Student: How does a binder grip an exposed strand, where backbone hydrogen-bonding groups and hydrophobic side chains sit among charged ones? That is the problem on bacterial DNA polymerase III subunit beta.

The target sequence is: MGLIIESTENKKILITGTDIELQTLYGRVEFAARANGKTLEIALSTFASLEAFEAKASVITTSVPMGNLNVELEAGQAQDLDNSLMYMKAALEQEGYSVIIEE

The starting 84-residue minibinder is: MNIDDVKAFAEPQVRSYLRKEHGAGKARLLSIRFDESFDEEKRITILDVRATFRLVKDPSKVRVLLRRAEWDGGDNPVVYGPLN

Co-folded model of the target and the binder:
């Protein structure tokens, strides 16, 4: 499961160091579950497409930030892939991208 | 906290993943094994978690799920979610 990250009228996806625009990126998340359940650390990796990811292509560096998102959790909130995708989607939408969680 | 507590934290991560990936009742967990090692440079205990399971729809094949837990001896060990 991953994220389809799309450019919008107000937020373009640019390959770092170039003027090359992309319409979409494919995002994958990893997360670290801690026993105390206070924070969920989520790491985003981006690829040119699902097909590129499946072909084991390298990550692509763009204006979409890769790196760690730290989420403070309410008591009892699950530390799992579903919540990690949901939190990362929300963070990227706050940056102005359109994001779809791939089933 | 001791190593058995760390194992007890890691096991639900495996079960939740199987339920999410395959659907409730669609994966039968057969075993969970924990292989312990120590990273001298980082001074952490590493648990390599190996779970074997079968899918209900393909019962002839035993499948393997791998996870990693890390523990520095404190009260806040970590289990990493799906690795890309």
């Amino acid at each position: 499961m991953g994220l389809i990250i799309e450019s919008t009228e107000n937020k373009k996806i640019l390959i770092t160091g170039t003027d090359i625009e992309l319409q979409t990126l494919y995002g994958r998340v990893e997360f670290a579950a801690r026993a105390n359940g206070k924070t969920l650390e989520i790491a985003l990796s981006t690829f040119a497409s699902l097909e590129a990811f499946e072909a084991k292509a390298s990550v692509i560096t763009t204006s979409v930030p890769m790196g760690n998102l730290n989420v403070e959790l309410e008591a009892g909130q699950a530390q799992d892939l579903d919540n990690s995708l949901m939190y990362m989607k929300a963070a990227l939408e706050q940056e102005g991208y359109s994001v779809i969680i791939e089933e | 906290m001791n190593i058995d507590d760390v194992k007890a934290f890691a096991e639900p991560q495996v079960r939740s993943y199987l339920r999410k990936e395959h659907g409730a009742g669609k994966a039968r967990l057969l075993s969970i094994r924990f292989d312990e090692s120590f990273d001298e440079e980082k001074r952490i205990t590493i648990l390599d978690v190996r779970a074997t399971f079968r899918l209900v729809k393909d019962p002839s094949k035993v499948r393997v799920l791998l996870r990693r837990a890390e523990w520095d001896g404190g009260d806040n060990p970590v289990v990493y979610g799906p690795l890309n």

Tutor: The binder pairs its fourth strand with the target's strand and lays its first helix alongside. Every structure and binding outcome here is computed, not measured. Each candidate mutates the template, the best design so far.

Student: Do leucine in place of Phe9 and phenylalanine in place of Gln13 improve binding? In the helix, Phe9 rests on target Ala33, Arg34 and Ala35; Gln13 grazes target Ala33 and Gln79.

Tutor: No, a large regression is predicted. No reliable pose emerges, and neither mutation can be singled out.

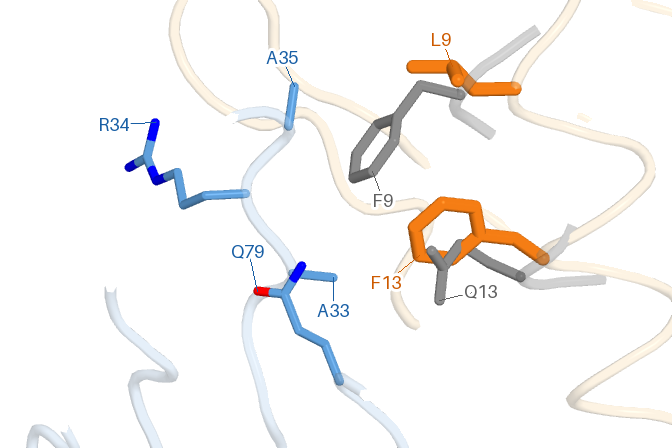
Leu9 and Phe13 on the template's pose near target Ala33, Arg34, Ala35 and Gln79, with old side chains gray, new ones orange and target residues blue. In every panel, a dashed line is a polar contact in that particular model; the text follows the consensus of the predictions, so the two can differ.

Student: How does binding shift with lysine in place of Gly81, whose strand backbone hydrogen-bonds to target Phe31?

Tutor: Sharply downward, by prediction, with no dependable pose. A long side chain may disturb the strand pairing.

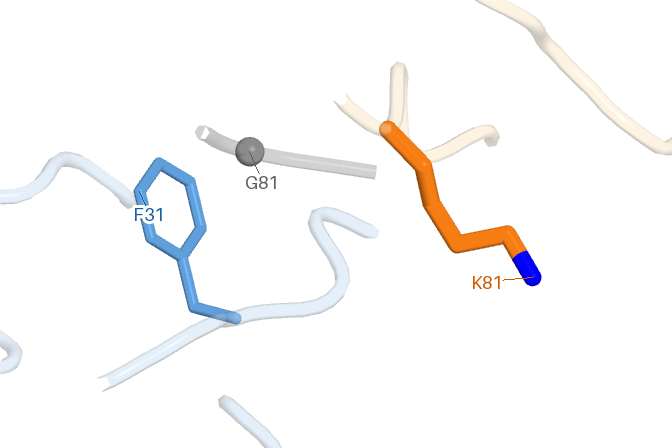
Lys81 on the template's pose beside target Phe31.

Student: Should I prioritize leucine in place of Phe9, glutamate in place of Asn76 and tyrosine in place of Pro77? All three originals contact target Ala35, the latter two from a loop; Asn76 also bonds to target Arg34 and Asn36.

Tutor: No, predicted binding falls steeply. Without a credible pose, the cause stays unresolved.

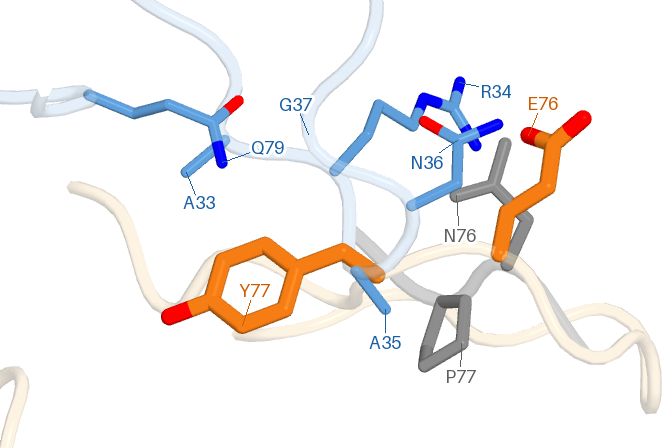
Glu76 and Tyr77 on the template's pose near target Arg34, Ala35 and Asn36.

Student: Characterise valine in place of Pro82, a loop residue lying against target Phe31 and Leu81.

Tutor: Greatly improved predicted binding, so this becomes the template. Val82 makes no lasting contact, but binder Tyr17 now meets both those residues, and binder Lys20 reaches target Leu81. The helix may settle closer, although binder Asn76 and Gly81 each lose a backbone bond.

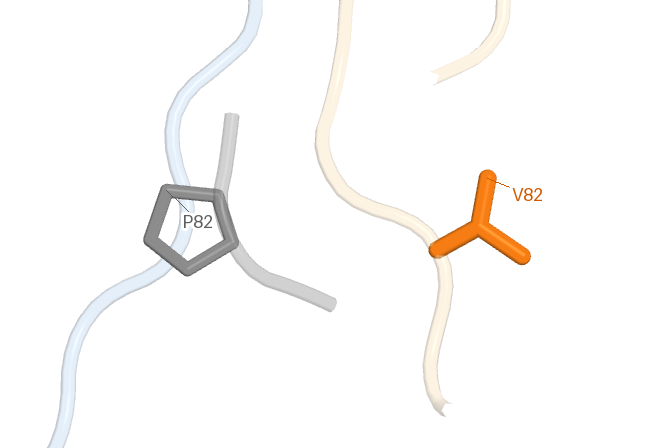
Val82, with the old binder laid onto the new pose.

Student: Is arginine in place of Ser16, which brushes target Asp80 from the helix, an improvement?

Tutor: No, a large predicted regression. Arg16 finds no steady partner, and binder Tyr17 leaves target Leu81, suggesting a displaced helix.

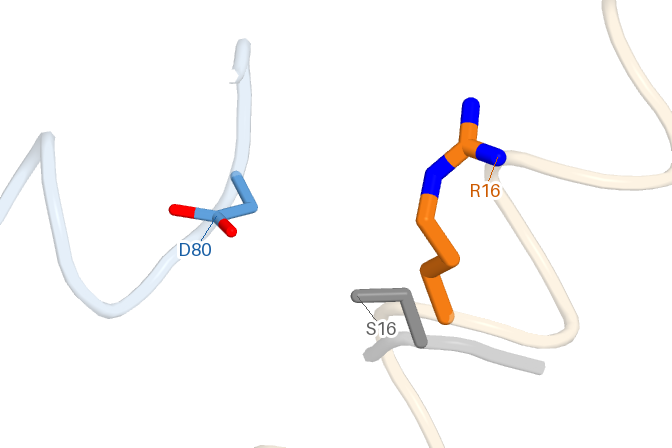
Arg16 with target Asp80.

Student: Does binding shift with valine in place of Tyr80, a strand residue covering target Ala32?

Tutor: Not appreciably in the prediction, so the template stays. Valine covers the same alanine, suggesting the ring is dispensable.

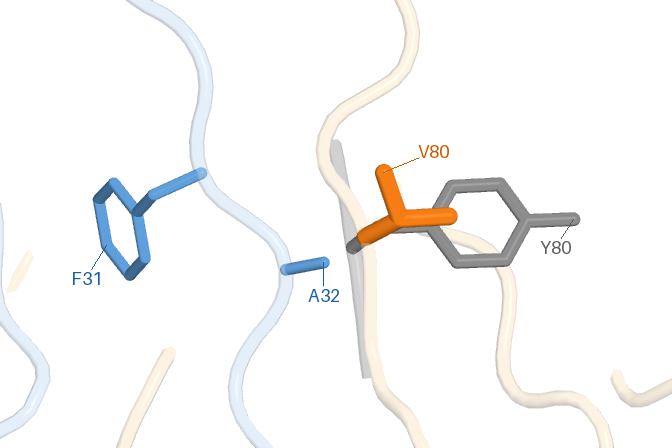
Val80 with target Phe31 and Ala32.

Student: Should I prioritize glutamate in place of both Lys61 and Asn76? Of these loop residues, Lys61 has no regular target contact, while Asn76 bonds to the backbone of target Ala35 and Asn36.

Tutor: No, expected binding drops heavily, leaving no trustworthy pose. Glu76 is the likelier cause, being at the interface, but is not isolated.

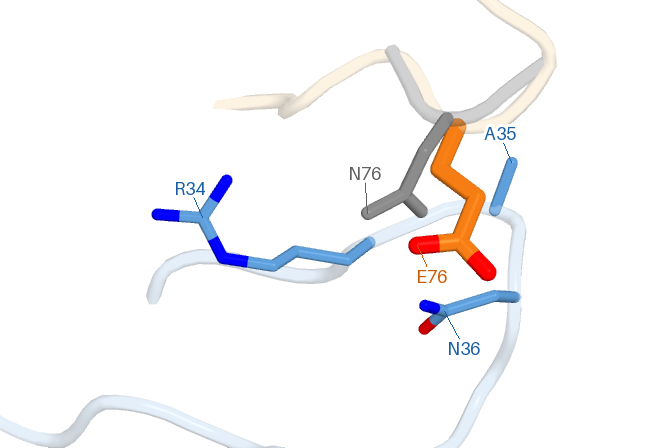
Glu76 on the template's pose near target Arg34, Ala35 and Asn36.

Student: Characterise phenylalanine in place of Gln13 alone. The glutamine now skims target Phe31 and Ala33.

Tutor: Severely impaired binding is predicted. The ring contacts both, plus target Gln79, but binder Tyr17 loses target Phe31 and Leu81. The binder's two rings may compete for one patch.

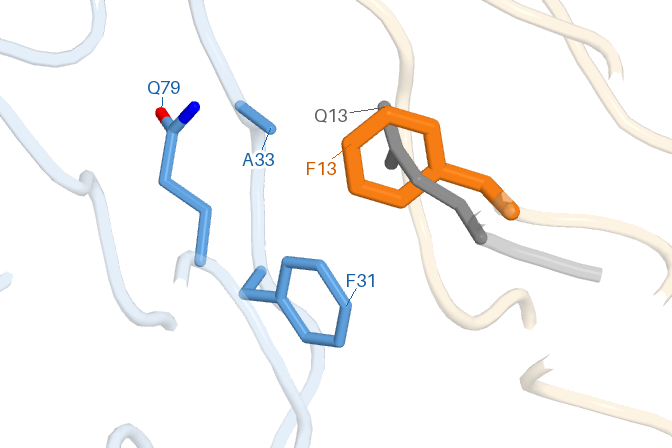
Phe13 with target Phe31, Ala33 and Gln79.

Student: Do glutamine in place of Tyr17 and arginine in place of Gly81 improve binding? Tyr17 sits against target Phe31 and Leu81; Gly81 grazes target Glu30 and Phe31.

Tutor: No, a major predicted regression. Arg81 reaches target Ala32, but Gln17 holds nothing and neighbouring helix contacts loosen. Either mutation could be responsible.

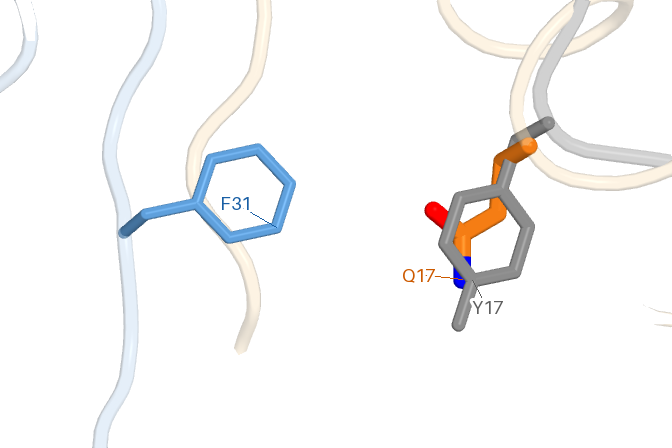
Gln17 and target Phe31, with the old binder laid onto the new pose.

Student: How does binding shift with just phenylalanine in place of Tyr17, on that same patch?

Tutor: Far downward, as modelled. Phe17 keeps target Leu81 but loses target Phe31, so the hydroxyl may help position the ring.

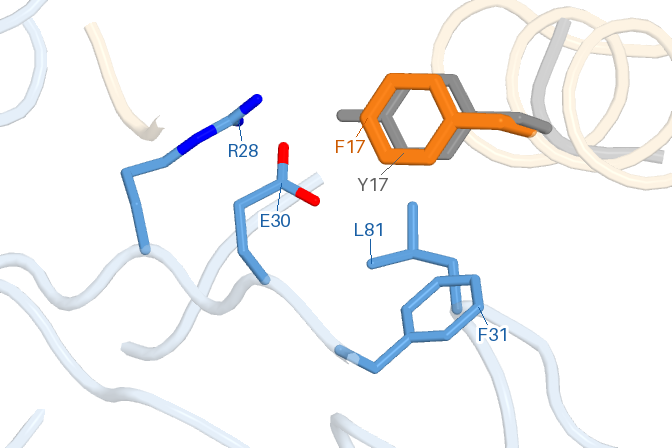
Phe17 with target Arg28, Glu30, Phe31 and Leu81.

Student: Should I prioritize glutamate in place of Lys20, valine in place of Glu21 and threonine in place of Tyr80? The helix's Lys20 and Glu21 form salt bridges with target Asp82 and Arg28 respectively; Tyr80 covers target Ala32.

Tutor: No, predicted binding falls. Thr80 keeps its contact, but Glu20 approaches the like charges of target Asp80 and Asp82, and Val21 loses both the bridge and a bond to target Met1's backbone. Poorer charge pairing probably contributes.

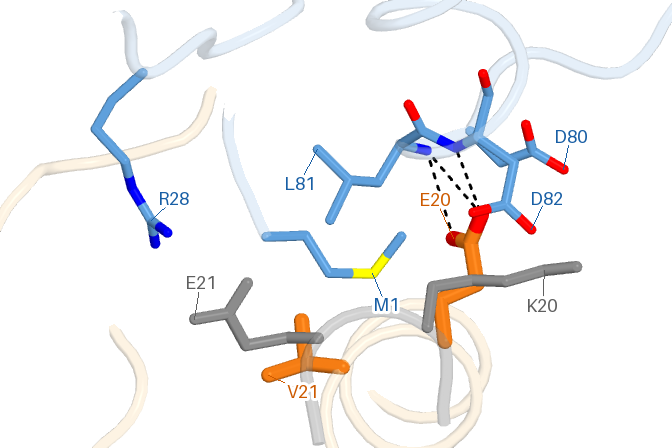
Glu20 and Val21 with target Met1, Arg28, Asp80, Leu81 and Asp82.

Student: Characterise valine in place of Asn76 with tryptophan in place of Tyr80. The asparagine holds target Ala35 and Asn36, the tyrosine target Ala32.

Tutor: Strongly impaired predicted binding, without a convincing pose. Valine's side chain cannot hydrogen-bond and tryptophan may be too bulky; either could matter.

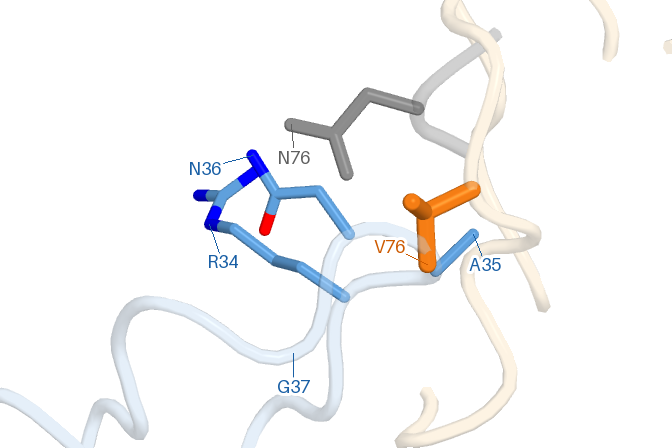
Val76 on the template's pose near target Arg34, Ala35 and Asn36.

Student: Are asparagine in place of Ser16, arginine in place of Lys20 and leucine in place of Glu21 an improvement? Ser16 brushes target Asp80, Lys20 meets target Leu81 and Asp82, and Glu21 holds target Met1 and Arg28.

Tutor: No, a large computed regression. Arg20 keeps the salt bridge but not the packing, while Asn16 and Leu21 engage nothing steadily. Losing Glu21's bonds plausibly contributes.

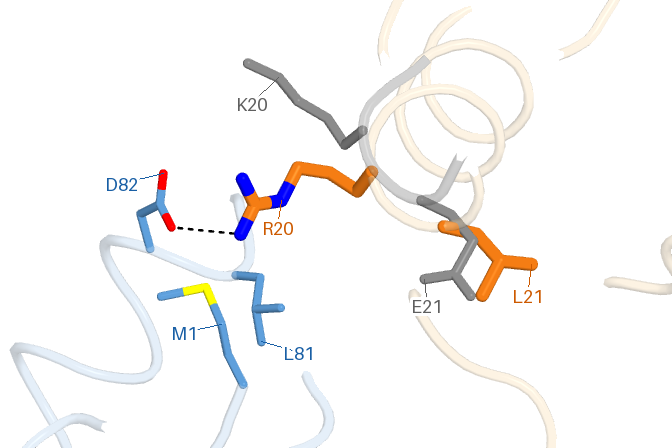
Arg20 and Leu21 near target Met1, Leu81 and Asp82, with the old binder laid onto the new pose.

Student: How does binding shift with leucine in place of Lys20 and isoleucine in place of Tyr80? The lysine bridges to target Asp82; the tyrosine lies over target Ala32.

Tutor: Upward in the prediction, making this the template. Leu20 nestles against target Asp80, Leu81 and Asp82, Ile80 keeps the alanine contact, and binder Gly81 regains its bond to target Phe31. Closer fit may offset the lost bridge, though neither mutation earns sole credit.

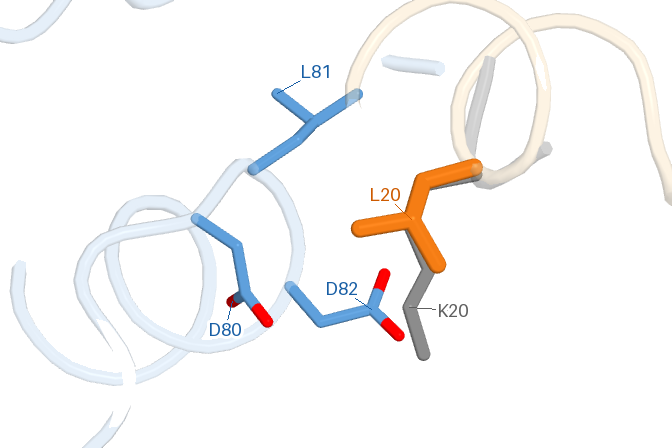
Leu20 with target Asp80, Leu81 and Asp82.

Student: Should I prioritize methionine in place of Arg67, aspartate in place of Asn76 and proline in place of Val82? Arg67, in the third strand, lacks steady target contact; Asn76 holds target Ala35 and Asn36; Val82 grazes target Glu30.

Tutor: Yes, predicted binding rises, and all three enter the template. Asp76 keeps those bonds and adds a salt bridge to target Arg34, a plausible but unisolated cause. Binder Tyr17 also gains a hydrogen bond to target Arg28. Met67 stays unengaged, and the restored Pro82 only skims the target.

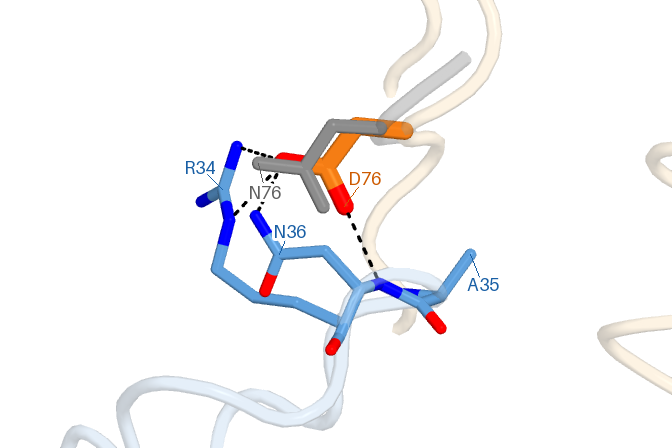
Asp76 with target Arg34, Ala35 and Asn36.

Student: Characterise asparagine in place of Glu21 with alanine in place of Pro77. Glu21 holds target Met1 and Arg28; Pro77 presses on target Ala35 and bonds to its backbone.

Tutor: Greatly impaired predicted binding. Hydrogen bonds to all three partners are present, but the salt bridge and proline packing vanish. Either loss might explain it.

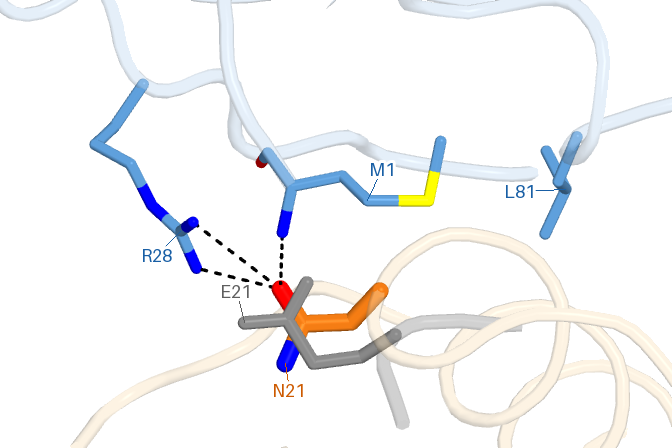
Asn21 with target Met1, Arg28 and Leu81.

Student: Is glutamine in place of Leu20, which lies against target Asp80, Leu81 and Asp82, an improvement?

Tutor: No, predicted binding is about the same, and the template stays. Glutamine keeps that packing and adds hydrogen bonds, which perhaps only repay the cost of shedding water.

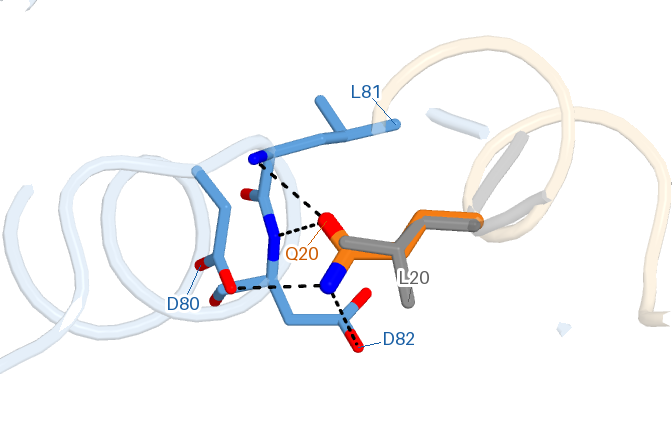
Gln20 with target Asp80, Leu81 and Asp82.

Student: Which design comes out best?

Tutor: The one carrying Leu20, Met67, Asp76 and Ile80, with Pro82 restored. It has a confidently modelled interface and is predicted to bind far better than the start.

Its sequence is: MNIDDVKAFAEPQVRSYLRLEHGAGKARLLSIRFDESFDEEKRITILDVRATFRLVKDPSKVRVLLMRAEWDGGDDPVVIGPLN

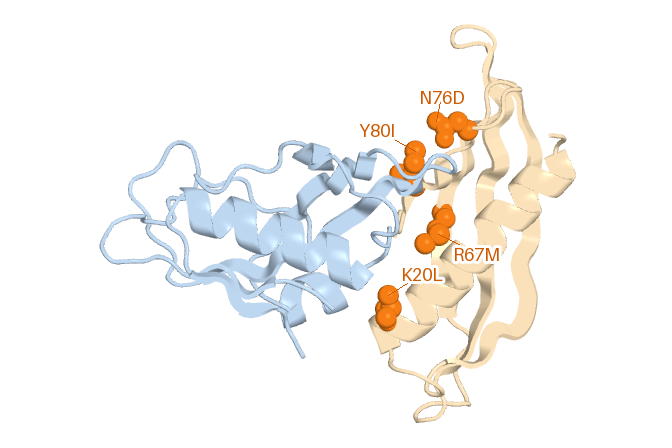
The final complex, with the target pale blue, the binder pale orange and side chains differing from the start as orange spheres.

Student: What does this target want from a binder?

Tutor: The predictions favor backbone pairing from binder Pro77, Val79 and Gly81 to target Ala35, Ala33 and Phe31. Binder position 80 covers target Ala32, with valine or isoleucine sufficing, while position 76 suits a short hydrogen-bonding side chain, possibly best aspartate beside target Arg34.

On the helix, they favor keeping Phe9, Tyr17 with its hydroxyl over target Phe31 and Leu81, leucine or glutamine at position 20, and Glu21 facing target Arg28. They disfavor phenylalanine at binder position 13, arginine at 16 and long basic residues at 81. Less certainly, since these mutations come only in combinations, they also argue against glutamate at 20 or 76 and against removing Glu21's charge.